# Design review: a nanobody against a bacterial DUF1828 domain-containing protein

The starting design is a 119-residue nanobody that meets its target, a bacterial DUF1828 domain-containing protein, with both its framework and its CDR loops. Structures and binding outcomes alike are model predictions, and experiments might show otherwise.

Target sequence: MDRFLNLIKESFDGKIDIYPRREGLFQLILPVFYEDGDMVDVYIRQSPDNKEKIRISDCGMTLMRLSYTYDISSPSGEKIFETILSQNGTLNQDGNLYLESTPELIYQNIMQFIGCQQKICTMRL

Starting nanobody: QVQLVESGGGLVQAGGSLRLSCTASGRSLIASDKAWFRQAPGKEREFLATVAVRVQHAYYMDSVKGRFTISRDKGKNTVYLQMDSLKPEDTAVYYCTAHRKAPISHSYWGQGTQVTVSS

Numbering runs sequentially along each chain, without an antibody scheme.

The nanobody lies across a helical stretch of the target. Its Ala35, Phe37, Phe47 and Thr50 gather around target Met64, while its Asp33, Thr50 and Ala52 meet target Tyr68. In CDR3, His99 and Ser105 hydrogen-bond to the target loop carrying Asp38 and Met39, and framework Glu44 forms a salt bridge with target Arg45.

Each trial makes replacements in the nanobody and is compared with the template, the best design so far.

## Trial 1: Tyr59 and Ser105

Should asparagine in place of Tyr59 (CDR2) and aspartate in place of Ser105 (CDR3) be adopted, the target is predicted to be held more weakly. In the template, Tyr59 rests against target Ser67, Ile72 and Ser73, and Ser105 hydrogen-bonds to the target's Met39 backbone. The variant has no reliable bound structure. Aspartate may be unwelcome near target Asp38, but this trial cannot separate the replacements. Neither is kept.

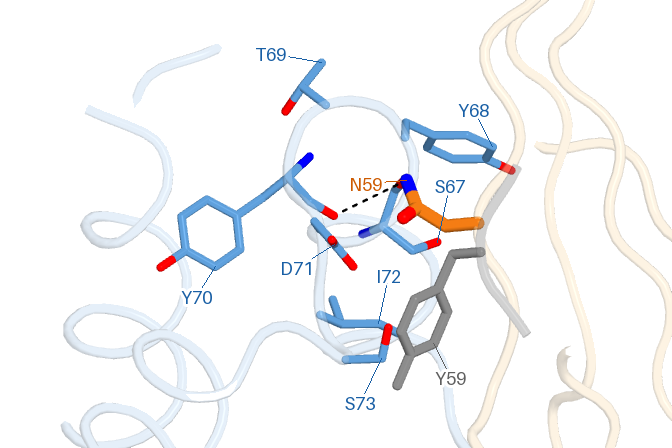
Asparagine in place of Tyr59 beside target Ser67 through Ser73, with the old side chain gray, the new one orange and target residues blue. The close-ups each come from a single predicted structure, whose polar contacts are dashed; the discussion ignores those that don't recur across predictions.

## Trial 2: Lys101

Once serine in place of Lys101 (CDR3) is adopted, the binder is expected to bind far more loosely. The lysine only grazes target Asp36 and Asp38, yet without it the complex cannot be placed with confidence. Its positive charge probably complements this acidic loop even without close contact. Lys101 stays.

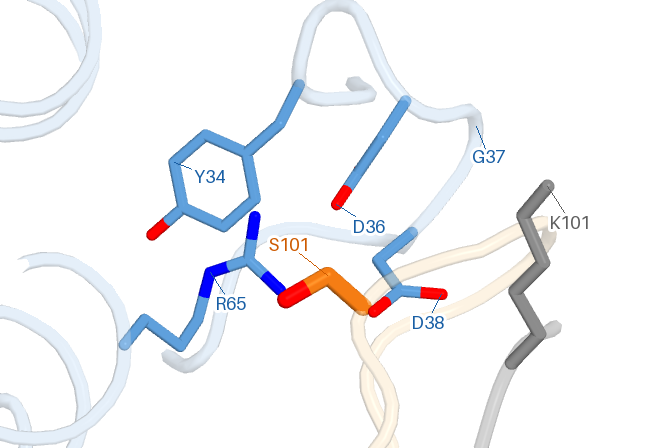
Serine in place of Lys101, overlaid on the earlier pose near target Asp36, Asp38 and Arg65.

## Trial 3: Tyr59

With asparagine in place of Tyr59 alone, predicted binding comes out stronger than for the template. The tyrosine's contacts with target Ile72 and Ser73 go, but asparagine still touches target Ser67 and adds a hydrogen bond to its backbone. A short amide seems well suited to the exposed backbone near the helix end. This also points to Asp105 as the liability in trial 1. The Asn59 variant becomes the template.

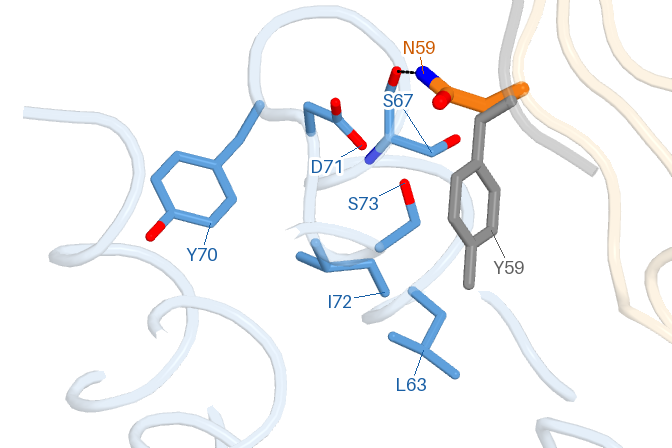
Asparagine in place of Tyr59, with target Ser67, Tyr70, Ile72 and Ser73.

## Trial 4: Ser32

Should tyrosine in place of Ser32 (CDR1) be adopted, the modelled hold on the target will be much weaker. The serine has no lasting contact with the target, and the variant yields no dependable pose, so contacts do not explain the loss. The large ring might disturb the shape of CDR1. Ser32 remains.

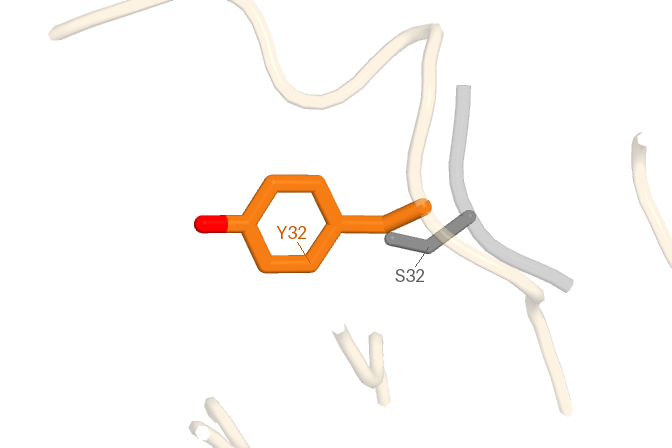
Tyrosine in place of Ser32, with no target residue near enough to draw.

## Trial 5: Thr97 and His106

Once asparagine in place of Thr97 and tyrosine in place of His106, both in CDR3, are adopted, the binder is predicted to bind far more loosely. Thr97 only brushes target Met64, and His106 is similarly marginal at target Arg21. The variant's position on the target is uncertain. Such faint contacts explain little, and either replacement could be responsible. Both are dropped.

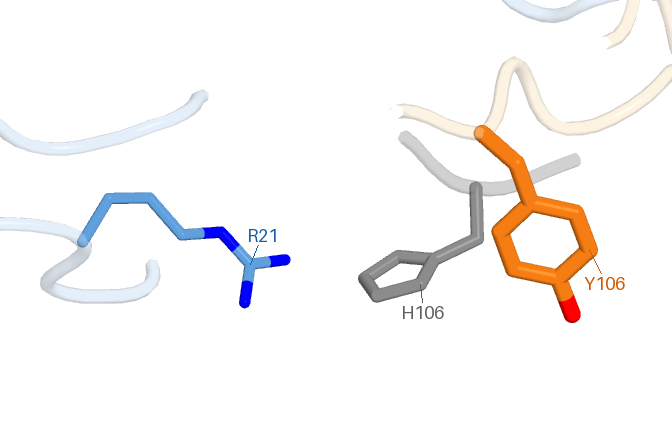
Tyrosine in place of His106, overlaid on the earlier pose near target Arg21.

## Trial 6: His57

With phenylalanine in place of His57 (CDR2), computed binding comes out about equal to the template's. The histidine makes no persistent target contact, whereas phenylalanine lies against target Tyr68, Thr69 and Tyr70. Added contact need not bring a gain, perhaps because a ring at the rim stays partly exposed to water. His57 is retained.

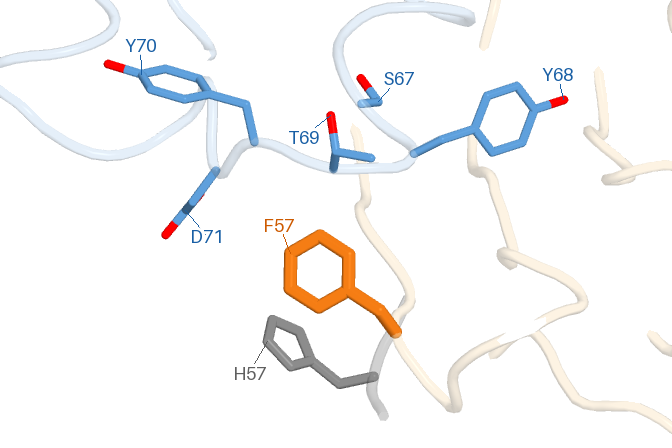
Phenylalanine in place of His57 near target Tyr68, Thr69 and Tyr70, with the old binder overlaid on the new pose.

## Trial 7: Thr50

Should isoleucine in place of Thr50 (CDR2) be adopted, the target is expected to be held far more weakly. Threonine fits against target Met64 and Tyr68 and hydrogen-bonds to target Ser67. With isoleucine, no trustworthy complex emerges. It lacks the hydroxyl and is larger, so a lost hydrogen bond, crowding or both could account for this. The template is unchanged.

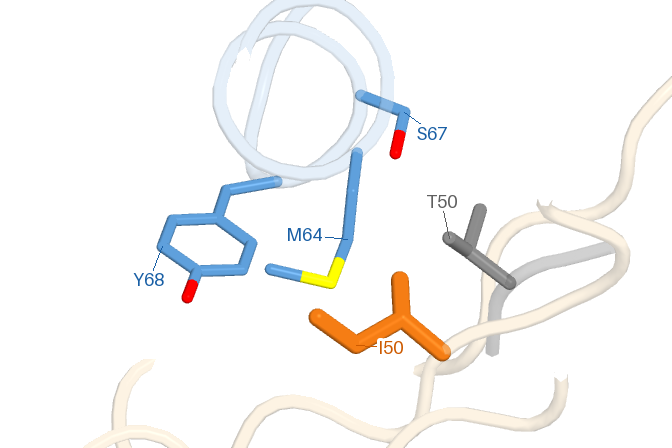
Isoleucine in place of Thr50, facing target Met64, Ser67 and Tyr68.

## Trial 8: Lys101

Once serine in place of Lys101 is adopted, now alongside Asn59, the binder is again predicted to bind much more loosely. In this template the lysine forms a salt bridge with target Asp36 and leans on target Asp38. Serine offers neither the reach nor the charge, and the variant has no reliable pose. This supports the electrostatic reading of trial 2, and lysine is kept.

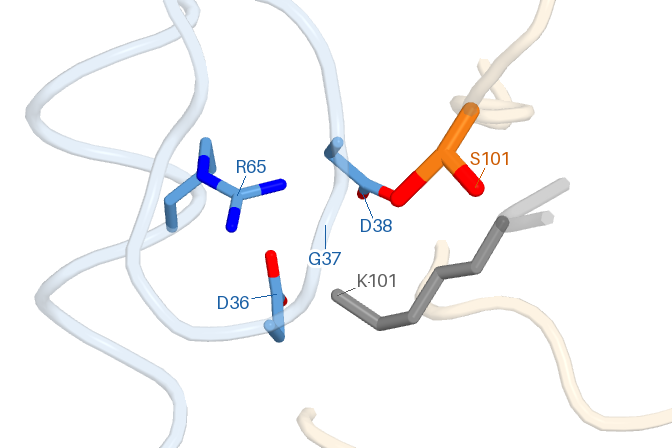
Serine in place of Lys101, with target Asp36, Gly37, Asp38 and Arg65.

## Trial 9: Asp33 and Thr50

With glycine in place of Asp33 (CDR1) and isoleucine in place of Thr50, modelled binding comes out far weaker than for the template. Glycine removes a side chain that touches target Tyr68, isoleucine removes the hydroxyl that bonds to target Ser67, and the bound arrangement is uncertain. Ile50 alone already gives a large predicted loss, so all that can be said of Gly33 is that it does not offset it. Neither goes forward.

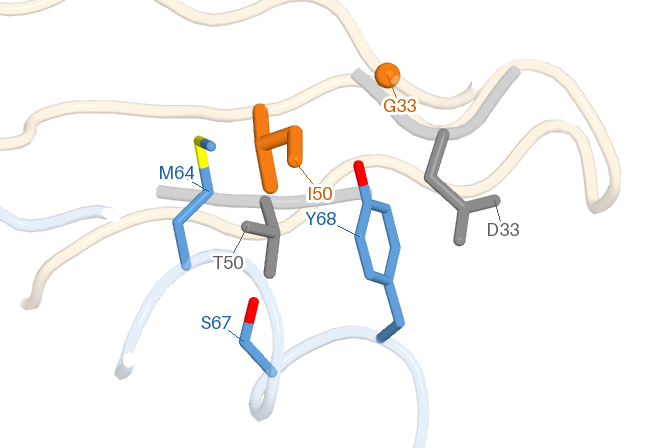
Isoleucine in place of Thr50 and glycine in place of Asp33, near target Met64, Ser67 and Tyr68.

## Trial 10: Thr50 and Asn59

Should isoleucine in place of Thr50 and tyrosine in place of Asn59 be adopted, the predicted hold will be far weaker. Both template residues hydrogen-bond to target Ser67, the threonine to the residue's polar surface and the asparagine specifically to its backbone. The variant cannot be placed reliably. Each replacement is unfavorable in an earlier comparison, and restoring the original tyrosine does not make isoleucine tolerable. The template stands.

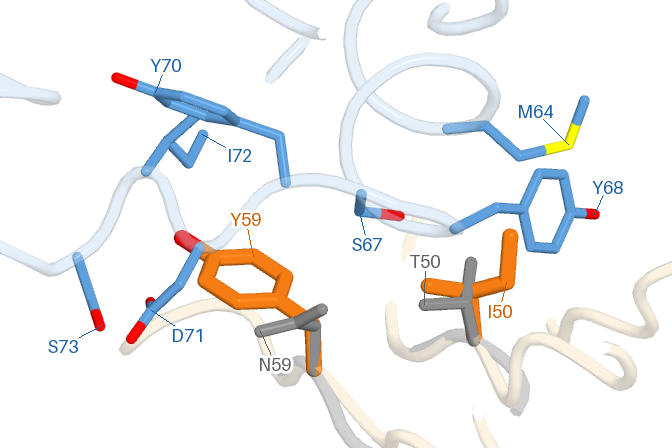
Tyrosine in place of Asn59 and isoleucine in place of Thr50, overlaid on the earlier pose near target Met64, Ser67, Tyr68 and Ile72.

## Trial 11: Asn59

Once arginine in place of Asn59 is adopted, the binder is expected to bind far more loosely. Asparagine sits against target Ser67 and bonds to its backbone, while the arginine variant finds no convincing pose. Size alone is an unlikely cause, since the starting design accommodates tyrosine. Arginine's charge or long, flexible chain may fit this backbone site poorly. Asn59 stays.

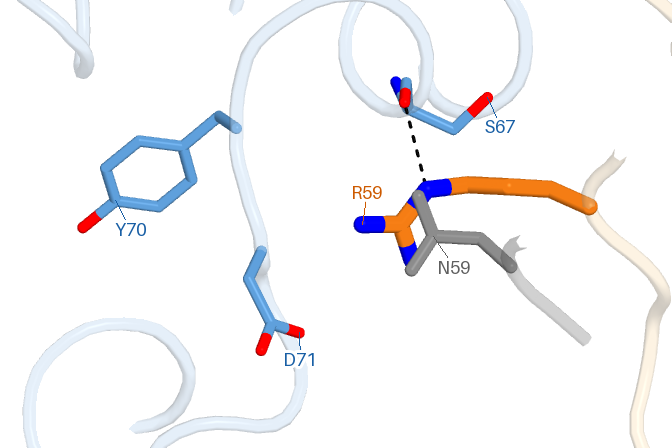
Arginine in place of Asn59, with target Ser67, Tyr70 and Asp71.

## Trial 12: Thr50 and Thr97

With serine in place of Thr50 and valine in place of Thr97, predicted binding comes out far stronger than for the template. Serine keeps the hydrogen bond to target Ser67 and the contact with target Tyr68, but leaves target Met64. Valine, like the threonine before it, only skims Met64. Elsewhere, the binder's Phe37 gains contact with target Met61, and its Asn59 now touches target Ile72 and hydrogen-bonds to that residue's backbone.

Shedding a methyl group at 50 may let the surfaces settle closer, and valine may suit the nonpolar surroundings of Met64. Neither replacement is tried alone, so the credit belongs to the pair. Both enter the template.

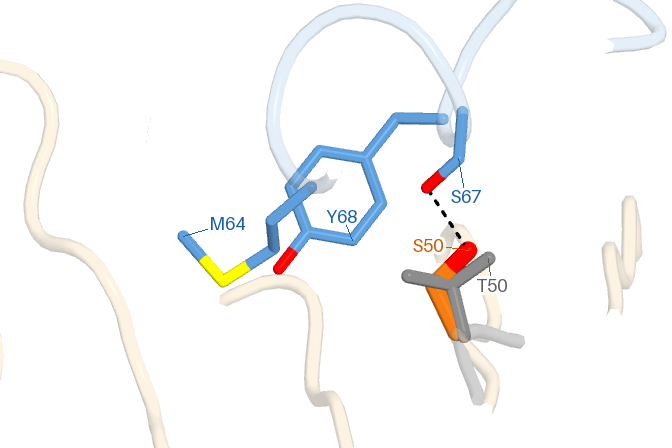
Serine in place of Thr50, facing target Met64, Ser67 and Tyr68.

## Trial 13: His106

Should serine in place of His106 be adopted, the target is predicted to be held about equally tightly. Both side chains make only glancing contact with target Arg21, which suggests that the histidine ring contributes little. The template keeps His106.

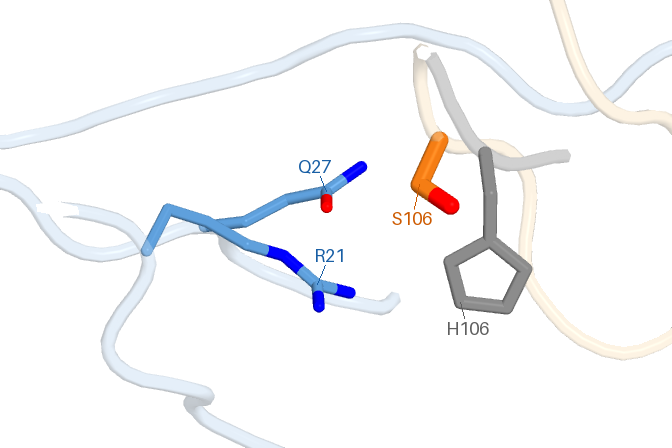
Serine in place of His106, near target Arg21 and Gln27.

## Trial 14: Ala52 and His106

Once arginine in place of Ala52 (CDR2) and serine in place of His106 are adopted, the modelled binder binds more loosely. Arginine touches target Tyr68 as alanine does, and position 106 still just reaches target Arg21. However, the binder's Asn59 loses its hydrogen bond and contact with target Ile72. Since Ser106 alone is about neutral, arginine is the likely cause, perhaps by nudging CDR2 out of position. Neither is carried forward.

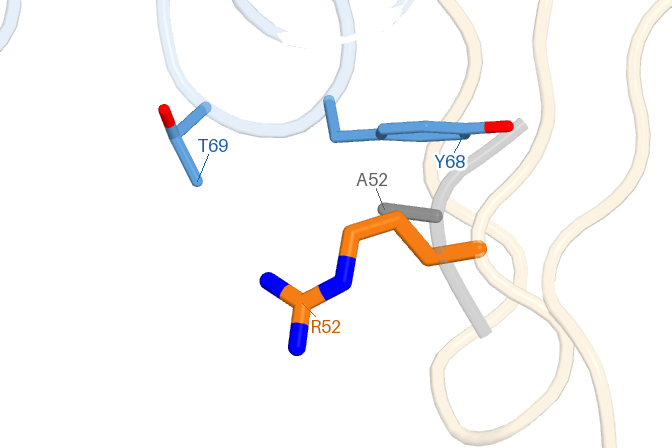
Arginine in place of Ala52, beside target Tyr68 and Thr69.

## Trial 15: Ala102

With valine in place of Ala102 (CDR3), computed binding comes out about the same as for the template. Alanine lightly brushes target Gly37 and Asp38, and valine makes no sustained target contact, so the position appears peripheral. Ala102 remains.

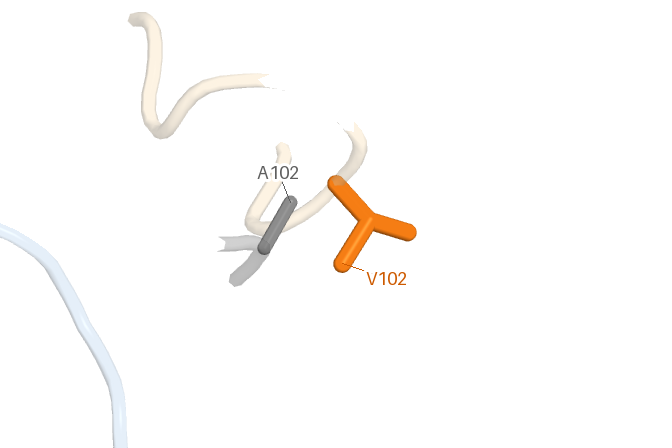
Valine in place of Ala102, with no target residue close enough to show.

## The final design

The best design is that of trial 12, carrying Ser50, Asn59 and Val97. It is predicted to bind far better than the start, with moderate confidence in the modelled interface.

Final nanobody: QVQLVESGGGLVQAGGSLRLSCTASGRSLIASDKAWFRQAPGKEREFLASVAVRVQHANYMDSVKGRFTISRDKGKNTVYLQMDSLKPEDTAVYYCVAHRKAPISHSYWGQGTQVTVSS

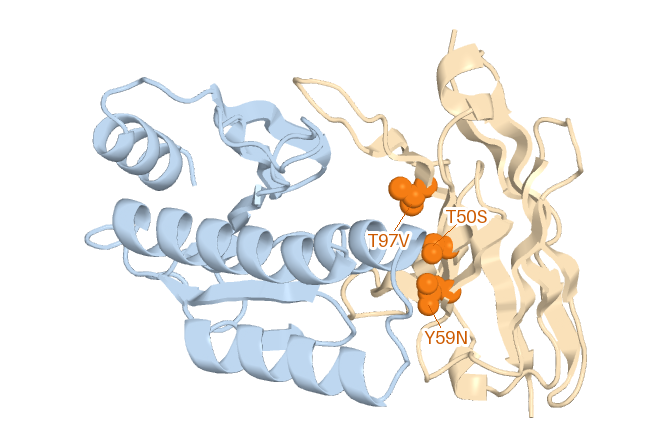
The whole final complex, with the target pale blue, the binder pale orange and side chains that differ from the start as orange spheres.

## What this target wants from a binder

The predictions favor a close, largely nonpolar fit over target Met61, Leu63 and Met64, supplied by the binder's Ala35, Phe37, Phe47, Met61 and Trp109. These residues, like the salt bridges from binder Lys43 and Glu44 to target Asp94 and Arg45, are untested by replacement.

Near target Ser67 and Tyr68, the predictions favor compact side chains. Binder position 50 does best with a small hydroxyl, as serine paired with Val97, and position 52 with alanine. Position 59 prefers asparagine, which in the final design bonds to the target backbone at Ser67, Tyr70 and Ile72. At the target's acidic Asp36 and Asp38 loop, the models favor the binder's positive Lys101 and neutral Ser105, with His99 supplying further hydrogen bonding.

The predictions argue against isoleucine at binder position 50, arginine at 59, tyrosine at 32, serine at 101 and the pairing of Asn97 with Tyr106. Arginine at 52 and aspartate at 105 also look unfavorable, by inference from paired trials. Phe57, Val102 and Ser106 are tolerated but offer no predicted gain.